Side-chain substitutions in a nanobody against a VbhA domain protein

A methionine on a loop between helices, with three nanobody side chains gathered around it, was the landmark of this binding site. The target was an antitoxin VbhA domain-containing protein from Deinococcus, and the binder was a 116-residue nanobody. None of these designs was made or assayed, so every structure and binding effect here is a prediction.

Target sequence: MTTLDEQLRAQTEAGVVEAGAREKRRKMVRSVAHSSAMEGMPLGQDMRTMLDAYADGTMTTAEIQARLEAKYRR

Starting nanobody: QVQLVESGGGLVRTGGSLRLSCAASGSTSGILAYKWYRQAPGLQREWIATINSEGRTRYASSVEGRFTGSRENEETVYLYLNNLEPEDTAVYYCEVFPLGSGESYWGQGTQVTVSS

In silico complex, binder last:
Amino acid sequence: MTTLDEQLRAQTEAGVVEAGAREKRRKMVRSVAHSSAMEGMPLGQDMRTMLDAYADGTMTTAEIQARLEAKYRR
Amino acid sequence: QVQLVESGGGLVRTGGSLRLSCAASGSTSGILAYKWYRQAPGLQREWIATINSEGRTRYASSVEGRFTGSRENEETVYLYLNNLEPEDTAVYYCEVFPLGSGESYWGQGTQVTVSS
């Protein structure tokens, strides 16, 4: 009885926390993209794709770094 | 989370050259660009250069043609200062805004002094 209610509340709270984390990631991505554009260096398509994945939570900063090293550090 | 250390400043004559370094340590995987700023006494801090993870660089008009940025690796960048003038006298700072942290990190700065 009360245990089921506790589980439902925990799921709702986890959803709110994830939505907040996602919005924070989106704000950081927008800030990086804005700063780059203001300097005359709009982000390339590959970088935008990786940053979208980061904002969605499907790619970590370590994965982005590894991809950039493989592409630009020969 | 991230520590930055600038180095390479010093006293040079007009027309001289210096190489500045910015070394990052800590949680550096989210660093996508290094930015250089400078601040002369009594003036506001001025953006002067950006070096990004895609290998691209940009410069403020006040230094373009004289300063060159390069990236040694993900944690170290250089700024080459050439044809220095007394107006270039300032403390030079590097700055990063790592993904995942949500805030900027700055070094302590390195003093560049150009004598006439």
């Amino acid at each position: 009885m009360t245990t089921l209610d506790e589980q439902l509340r925990a799921q709702t709270e986890a959803g709110v926390v994830e939505a907040g984390a996602r919005e924070k990631r989106r704000k950081m991505v927008r800030s990086v993209a804005h700063s780059s554009a203001m300097e005359g260096m709009p982000l390339g398509q590959d970088m935008r794709t990786m940053l979208d994945a980061y904002a969605d939570g499907t790619m970590t900063t370590a994965e982005i770094q590894a991809r950039l090293e493989a592409k630009y550090r020969r | 989370q991230v520590q930055l250390v600038e180095s390479g400043g010093g006293l040079v004559r007009t027309g001289g050259s210096l190489r500045l370094s910015c070394a990052a340590s800590g949680s550096t995987s989210g660093i996508l660009a290094y930015k250089w700023y400078r601040q002369a006494p009594g003036l506001q801090r001025e953006w002067i250069a950006t070096i990004n993870s895609e290998g691209r660089t940009r410069y403020a008009s006040s230094v373009e043609g004289r300063f060159t940025g390069s990236r040694e690796n993900e944690e170290t960048v250089y700024l080459y200062l050439n044809n220095l003038e007394p107006e270039d006298t300032a403390v030079y700072y590097c700055e990063v805004f790592p993904l995942g942290s949500g805030e900027s990190y700055w070094g302590q700065g390195t003093q560049v002094t150009v004598s006439s």

Numbering runs sequentially along each chain and follows no antibody scheme. At the start, the binder's T50, R56 and R58, all in CDR2, surrounded that methionine, M41, while CDR1 and CDR3 met the target's helices. Each mutant was built from and compared with the best design so far, called the parent.

The interface after K35R, in CDR1, was predicted to be more stable. Lysine had formed a hydrogen bond to target S35 and a salt bridge to target E39, and arginine kept only the salt bridge. Its broad guanidinium group may pair better with the carboxylate, though the contacts alone did not explain the gain. K35R was carried forward.

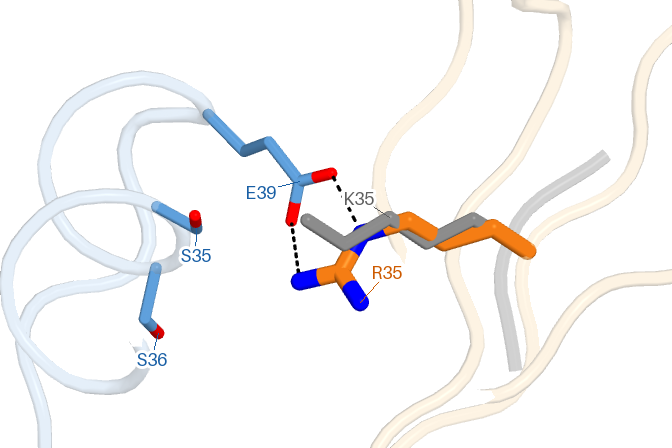
K35R beside target S35, S36 and E39, with the old side chain gray, the new one orange and target residues blue. The close-ups each come from a single predicted structure, whose polar contacts are dashed; only those that persist from model to model count as bonds in the text.

One would expect the G100F mutant to bind far more weakly than its parent. The backbone of this CDR3 glycine had hydrogen-bonded to target Y54, whereas phenylalanine lost the bond and only grazed that residue. Neighboring binder L99 gained contacts with target V32 and L51, suggesting that the loop shifted to accommodate the ring.

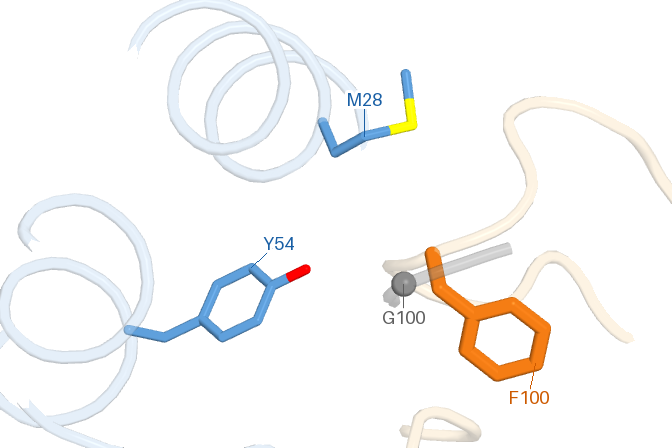
G100F beside target M28 and Y54.

R56T read as a probable loss in affinity. Threonine still lay against target M41, but arginine's hydrogen bonds to the backbone of target M41 and P42 were gone. The shorter side chain presumably could not reach that far.

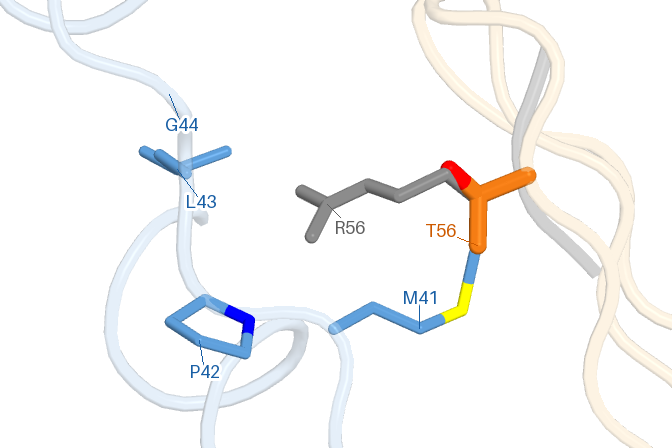
R56T beside target M41, P42, L43 and G44.

The binder bearing L32Y/R35Y was predicted to hold the target far less well than the parent, and it could not be placed reliably. L32 had rested against target M47 and L51, and R35 had paired with target E39. Either crowding or the lost charge could have been responsible.

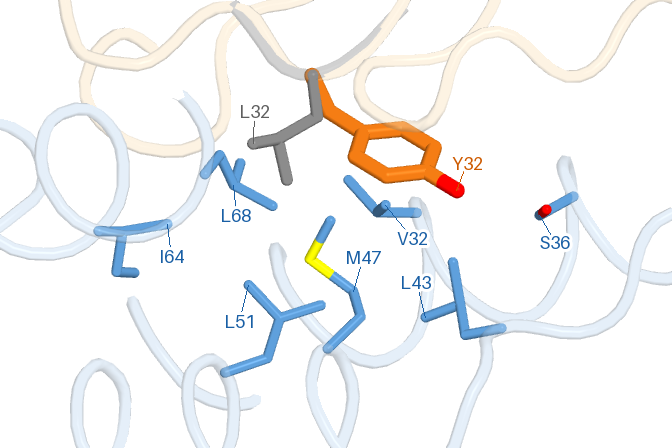
L32Y laid onto the parent's pose, near target V32, M47 and L51.

Per the model, S29R probably lowered affinity. This CDR1 serine had hydrogen-bonded to target T61 and nestled against T61, A62 and Q65. Arginine retained only the A62 contact, so a small hydroxyl group seemed better suited to this helix.

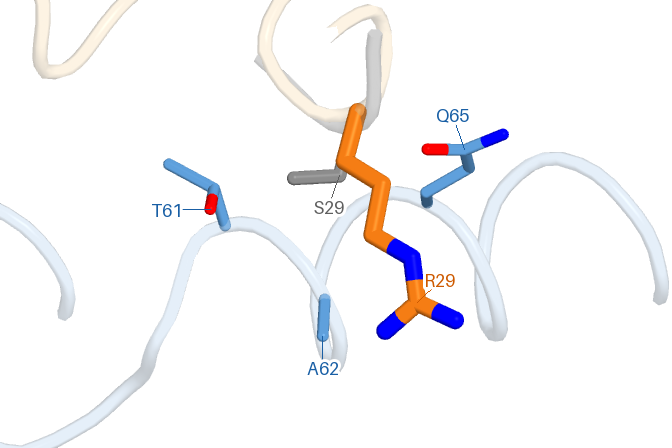
S29R beside target T61, A62 and Q65.

After S53G/L99Y, the modelled interface was far less stable, with no dependable binding geometry. S53 had only brushed the target, while L99 in CDR3 had leaned on target M28 and Y54. Tyrosine may have been too large there, or glycine may have loosened CDR2.

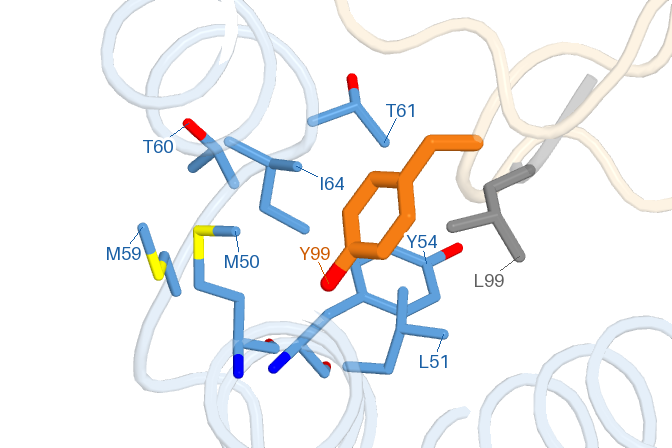
L99Y laid onto the parent's pose, near target L51, Y54, T61 and I64.

The T57W mutant would be expected to bind much more weakly. Its position on the target was uncertain, and threonine's marginal contact with target M41 did not explain so large a loss. The bulky indole perhaps disturbed the surrounding CDR2 residues.

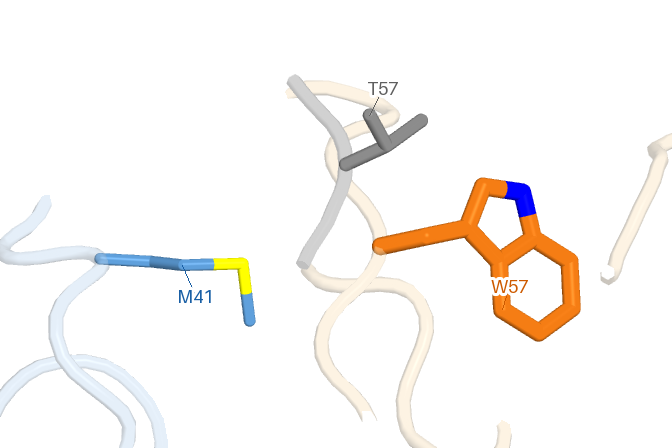
T57W beside target M41.

The prediction for R58I was a large loss in affinity. Arginine had hydrogen-bonded to the backbone of target E39 and G40 and lain along M41. An isoleucine side chain cannot make such bonds, but no trustworthy complex emerged to show whether that or its branched shape mattered.

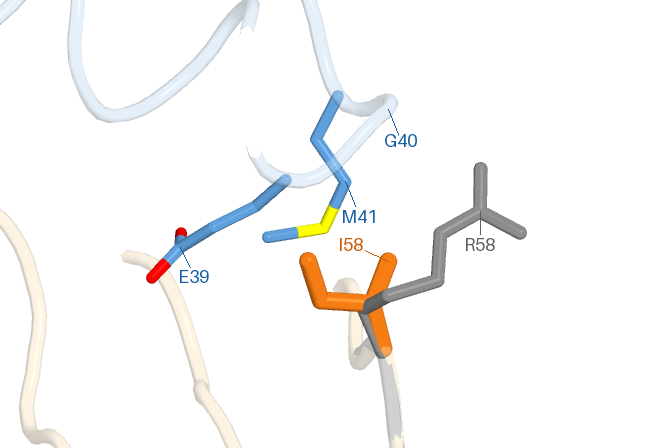
R58I laid onto the parent's pose, near target E39, G40 and M41.

With R58A, the binder was predicted to stick better than the parent. Alanine also gave up the backbone hydrogen bonds, yet it still touched target M41, and the binder's framework residue W47 settled against target E39. Those bonds thus appeared dispensable, and isoleucine's problem was more likely its shape. K35R/R58A became the parent.

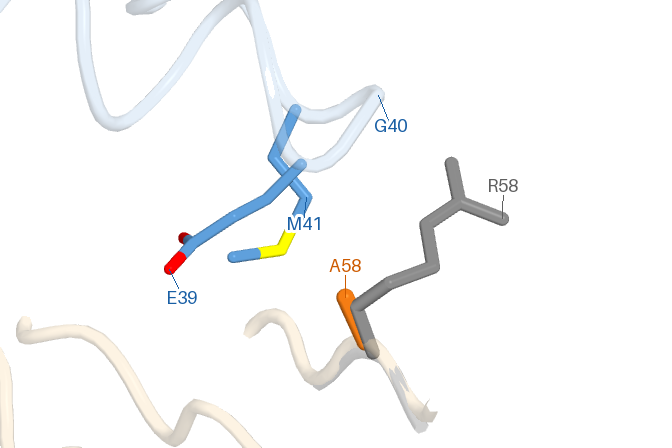
R58A beside target E39, G40 and M41.

In the model, L99R sharply lowered affinity and left the binding mode unresolved. Leucine had supplied a nonpolar surface for target M28 and Y54. A long, charged side chain was probably a poor match for those neighbors.

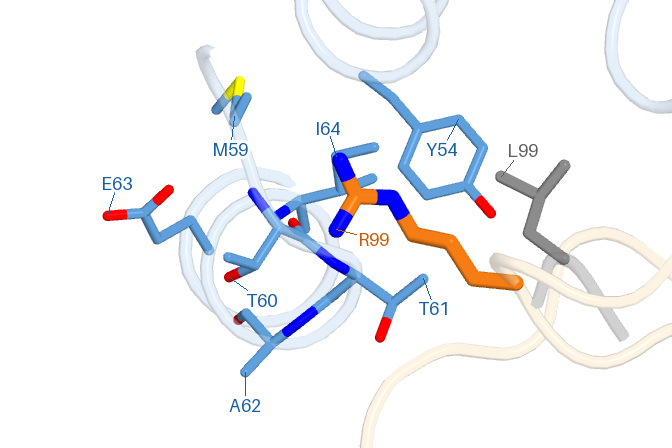
L99R laid onto the parent's pose, near target Y54, T61 and I64.

The computed interface after L32I/R56H was less stable. Isoleucine kept leucine's contacts with target M47 and L51 and added V32, while histidine stayed on target M41 but lost the bond to the P42 backbone. Elsewhere, binder W47 gained a hydrogen bond to target E39, and binder L99 left target M28. The missing backbone bond echoed R56T, although neither substitution was tried alone.

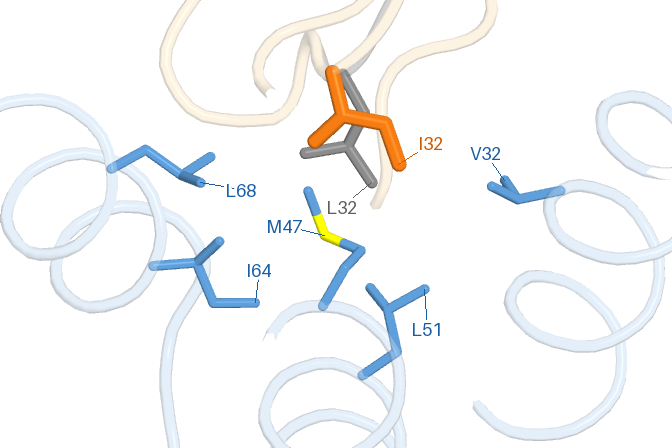
L32I beside target V32, M47 and L51.

One would expect E54Y/L99P to bind far more weakly than the parent. No reliable complex was obtained. E54 in CDR2 had hydrogen-bonded to the backbone of target G44 and contacted M47 and Y72. Tyrosine might not have fitted there, and proline could have bent CDR3 while removing leucine's packing.

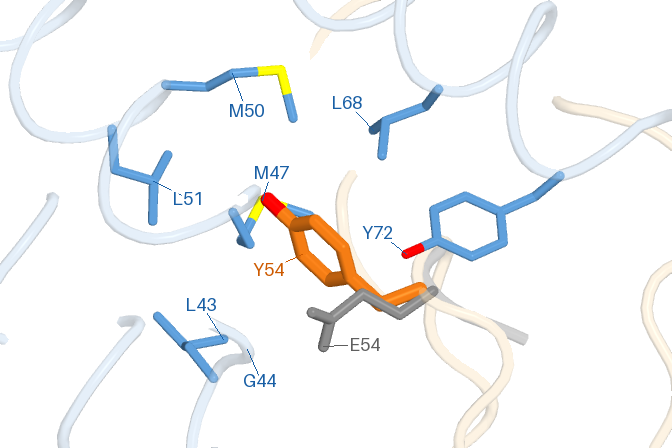
E54Y laid onto the parent's pose, near target G44, M47 and Y72.

T50H came out as a large predicted loss in affinity, without a clear placement on the target. Threonine had hydrogen-bonded to target E39 while fitting against both E39 and M41. An imidazole ring probably needed more room than this spot offered.

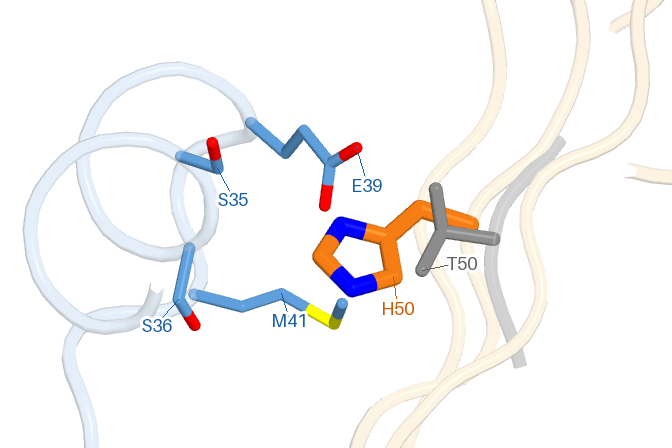
T50H laid onto the parent's pose, near target S35, S36, E39 and M41.

The binder carrying E54M was predicted to stick far worse than the parent, and its orientation was uncertain. Methionine could in principle pack against target M47 and Y72, but it lacks the carboxylate of the glutamate that had bonded to target G44. Polarity therefore seemed to matter here.

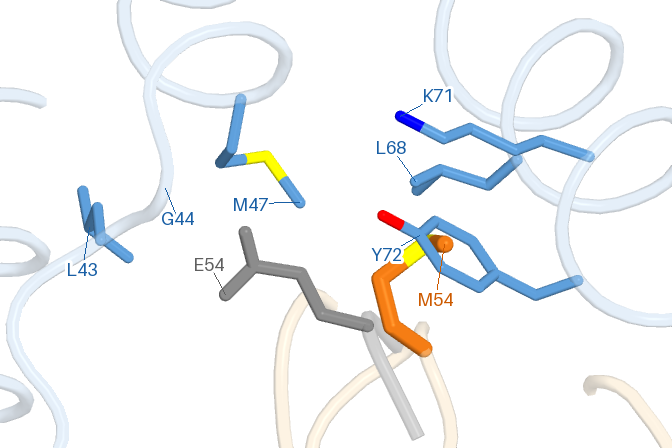
E54M laid onto the parent's pose, near target G44, M47 and Y72.

According to the model, E54V greatly reduced affinity, again with no settled geometry. Valine is short and branched where methionine is long and flexible. Their shared result pointed to the loss of glutamate's charge or hydrogen bonding more than to any one shape.

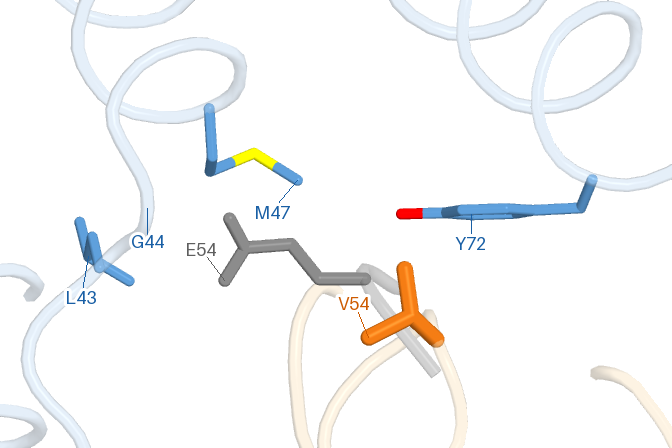
E54V beside target L43, G44, M47 and Y72.

After R56Y/G100F, the interface was predicted to be far less stable and could not be modelled with confidence. The replaced residues had hydrogen-bonded to target P42 and Y54, respectively. G100F had already fared badly alone, so the part played by R56Y remained unknown.

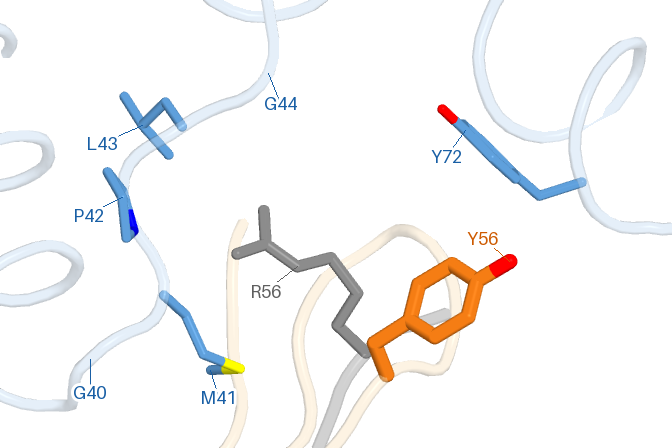
R56Y laid onto the parent's pose, near target G40, M41 and P42.

The S53Y/P98M mutant would be expected to bind more tightly than the parent. In CDR2, serine had packed only against target L68, whereas tyrosine spanned L43, M47, L68 and Y72 and hydrogen-bonded to the G44 backbone. Binder E54 gave up its own contacts with G44 and M47, and binder R56 lost its bond to target P42. Meanwhile, the backbone of binder S29 gained a bond to target Q65.

Position 98 in CDR3 only skimmed target M28 before and after. The contacts thus suggested a role for tyrosine, whose ring and hydroxyl suit a hydrophobic patch edged by backbone, but the two substitutions were not separated. Both were carried forward.

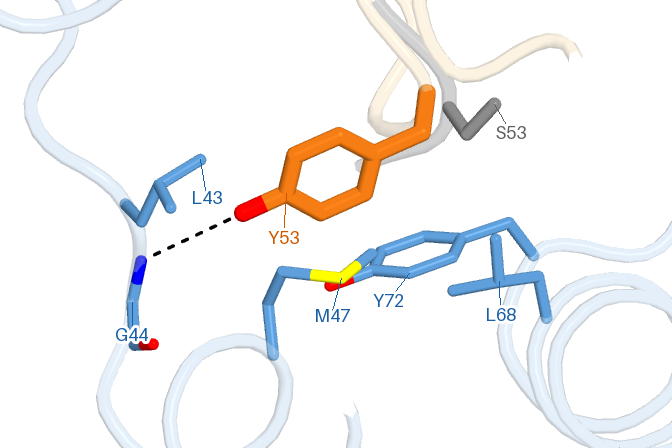
S53Y beside target L43, G44, M47, L68 and Y72.

Y53H/T57S read as a probable drop in predicted affinity. Histidine kept only the contact with target L68, and binder E54 returned to target G44 and M47. Position 57 remained at the fringe of target M41. The smaller, more polar ring may have left the patch underfilled, though T57S could have contributed.

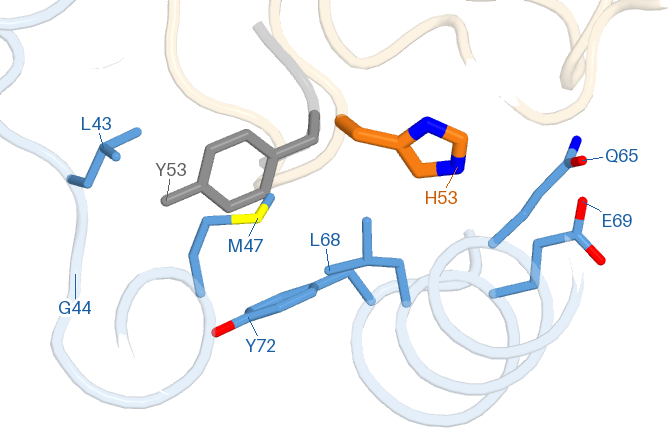
Y53H beside target L43, G44, M47, L68 and Y72.

The binder bearing N52S was predicted to hold the target far less well than the parent. This CDR2 asparagine had sat against target M41, which serine scarcely reached. Binder R56 regained its bond to target P42, but binder S29 lost its packing on target T61 and Q65 and its bond to Q65. A small change in CDR2 may therefore have altered how the whole nanobody sat.

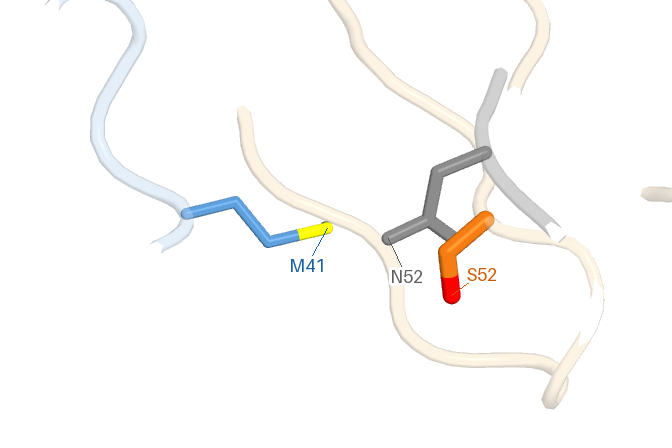
N52S beside target M41.

The best design overall was K35R/S53Y/R58A/P98M. Its interface was modelled with confidence, and it was predicted to bind far better than the starting nanobody.

Final nanobody: QVQLVESGGGLVRTGGSLRLSCAASGSTSGILAYRWYRQAPGLQREWIATINYEGRTAYASSVEGRFTGSRENEETVYLYLNNLEPEDTAVYYCEVFMLGSGESYWGQGTQVTVSS

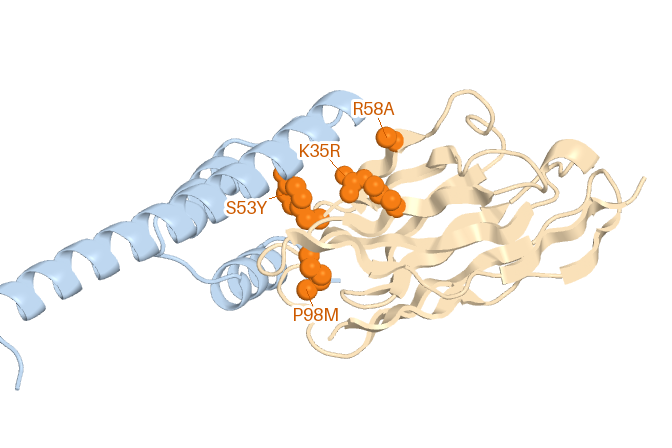
The final complex, with the target pale blue, the binder pale orange and the side chains that differ from the start as orange spheres.

For this target, the predictions favored meeting its E39 with an arginine at binder position 35 and a small hydrogen-bonding threonine at 50. Around target M41, they favored asparagine at 52, arginine at 56 and a compact alanine at 58. Tyrosine at 53, introduced together with methionine at 98, covered the target patch of L43, M47, L68 and Y72. Along the helices, the preferred binder kept leucines at 32 and 99 for nonpolar packing, and serine at 29 and glycine at 100 for close hydrogen bonds.

The predictions disfavored larger side chains at binder positions 29, 50, 57 and 100, shorter ones at 52 and 56, isoleucine at 58 and arginine at 99. They also disfavored nonpolar replacements for binder E54, at least while position 53 was serine.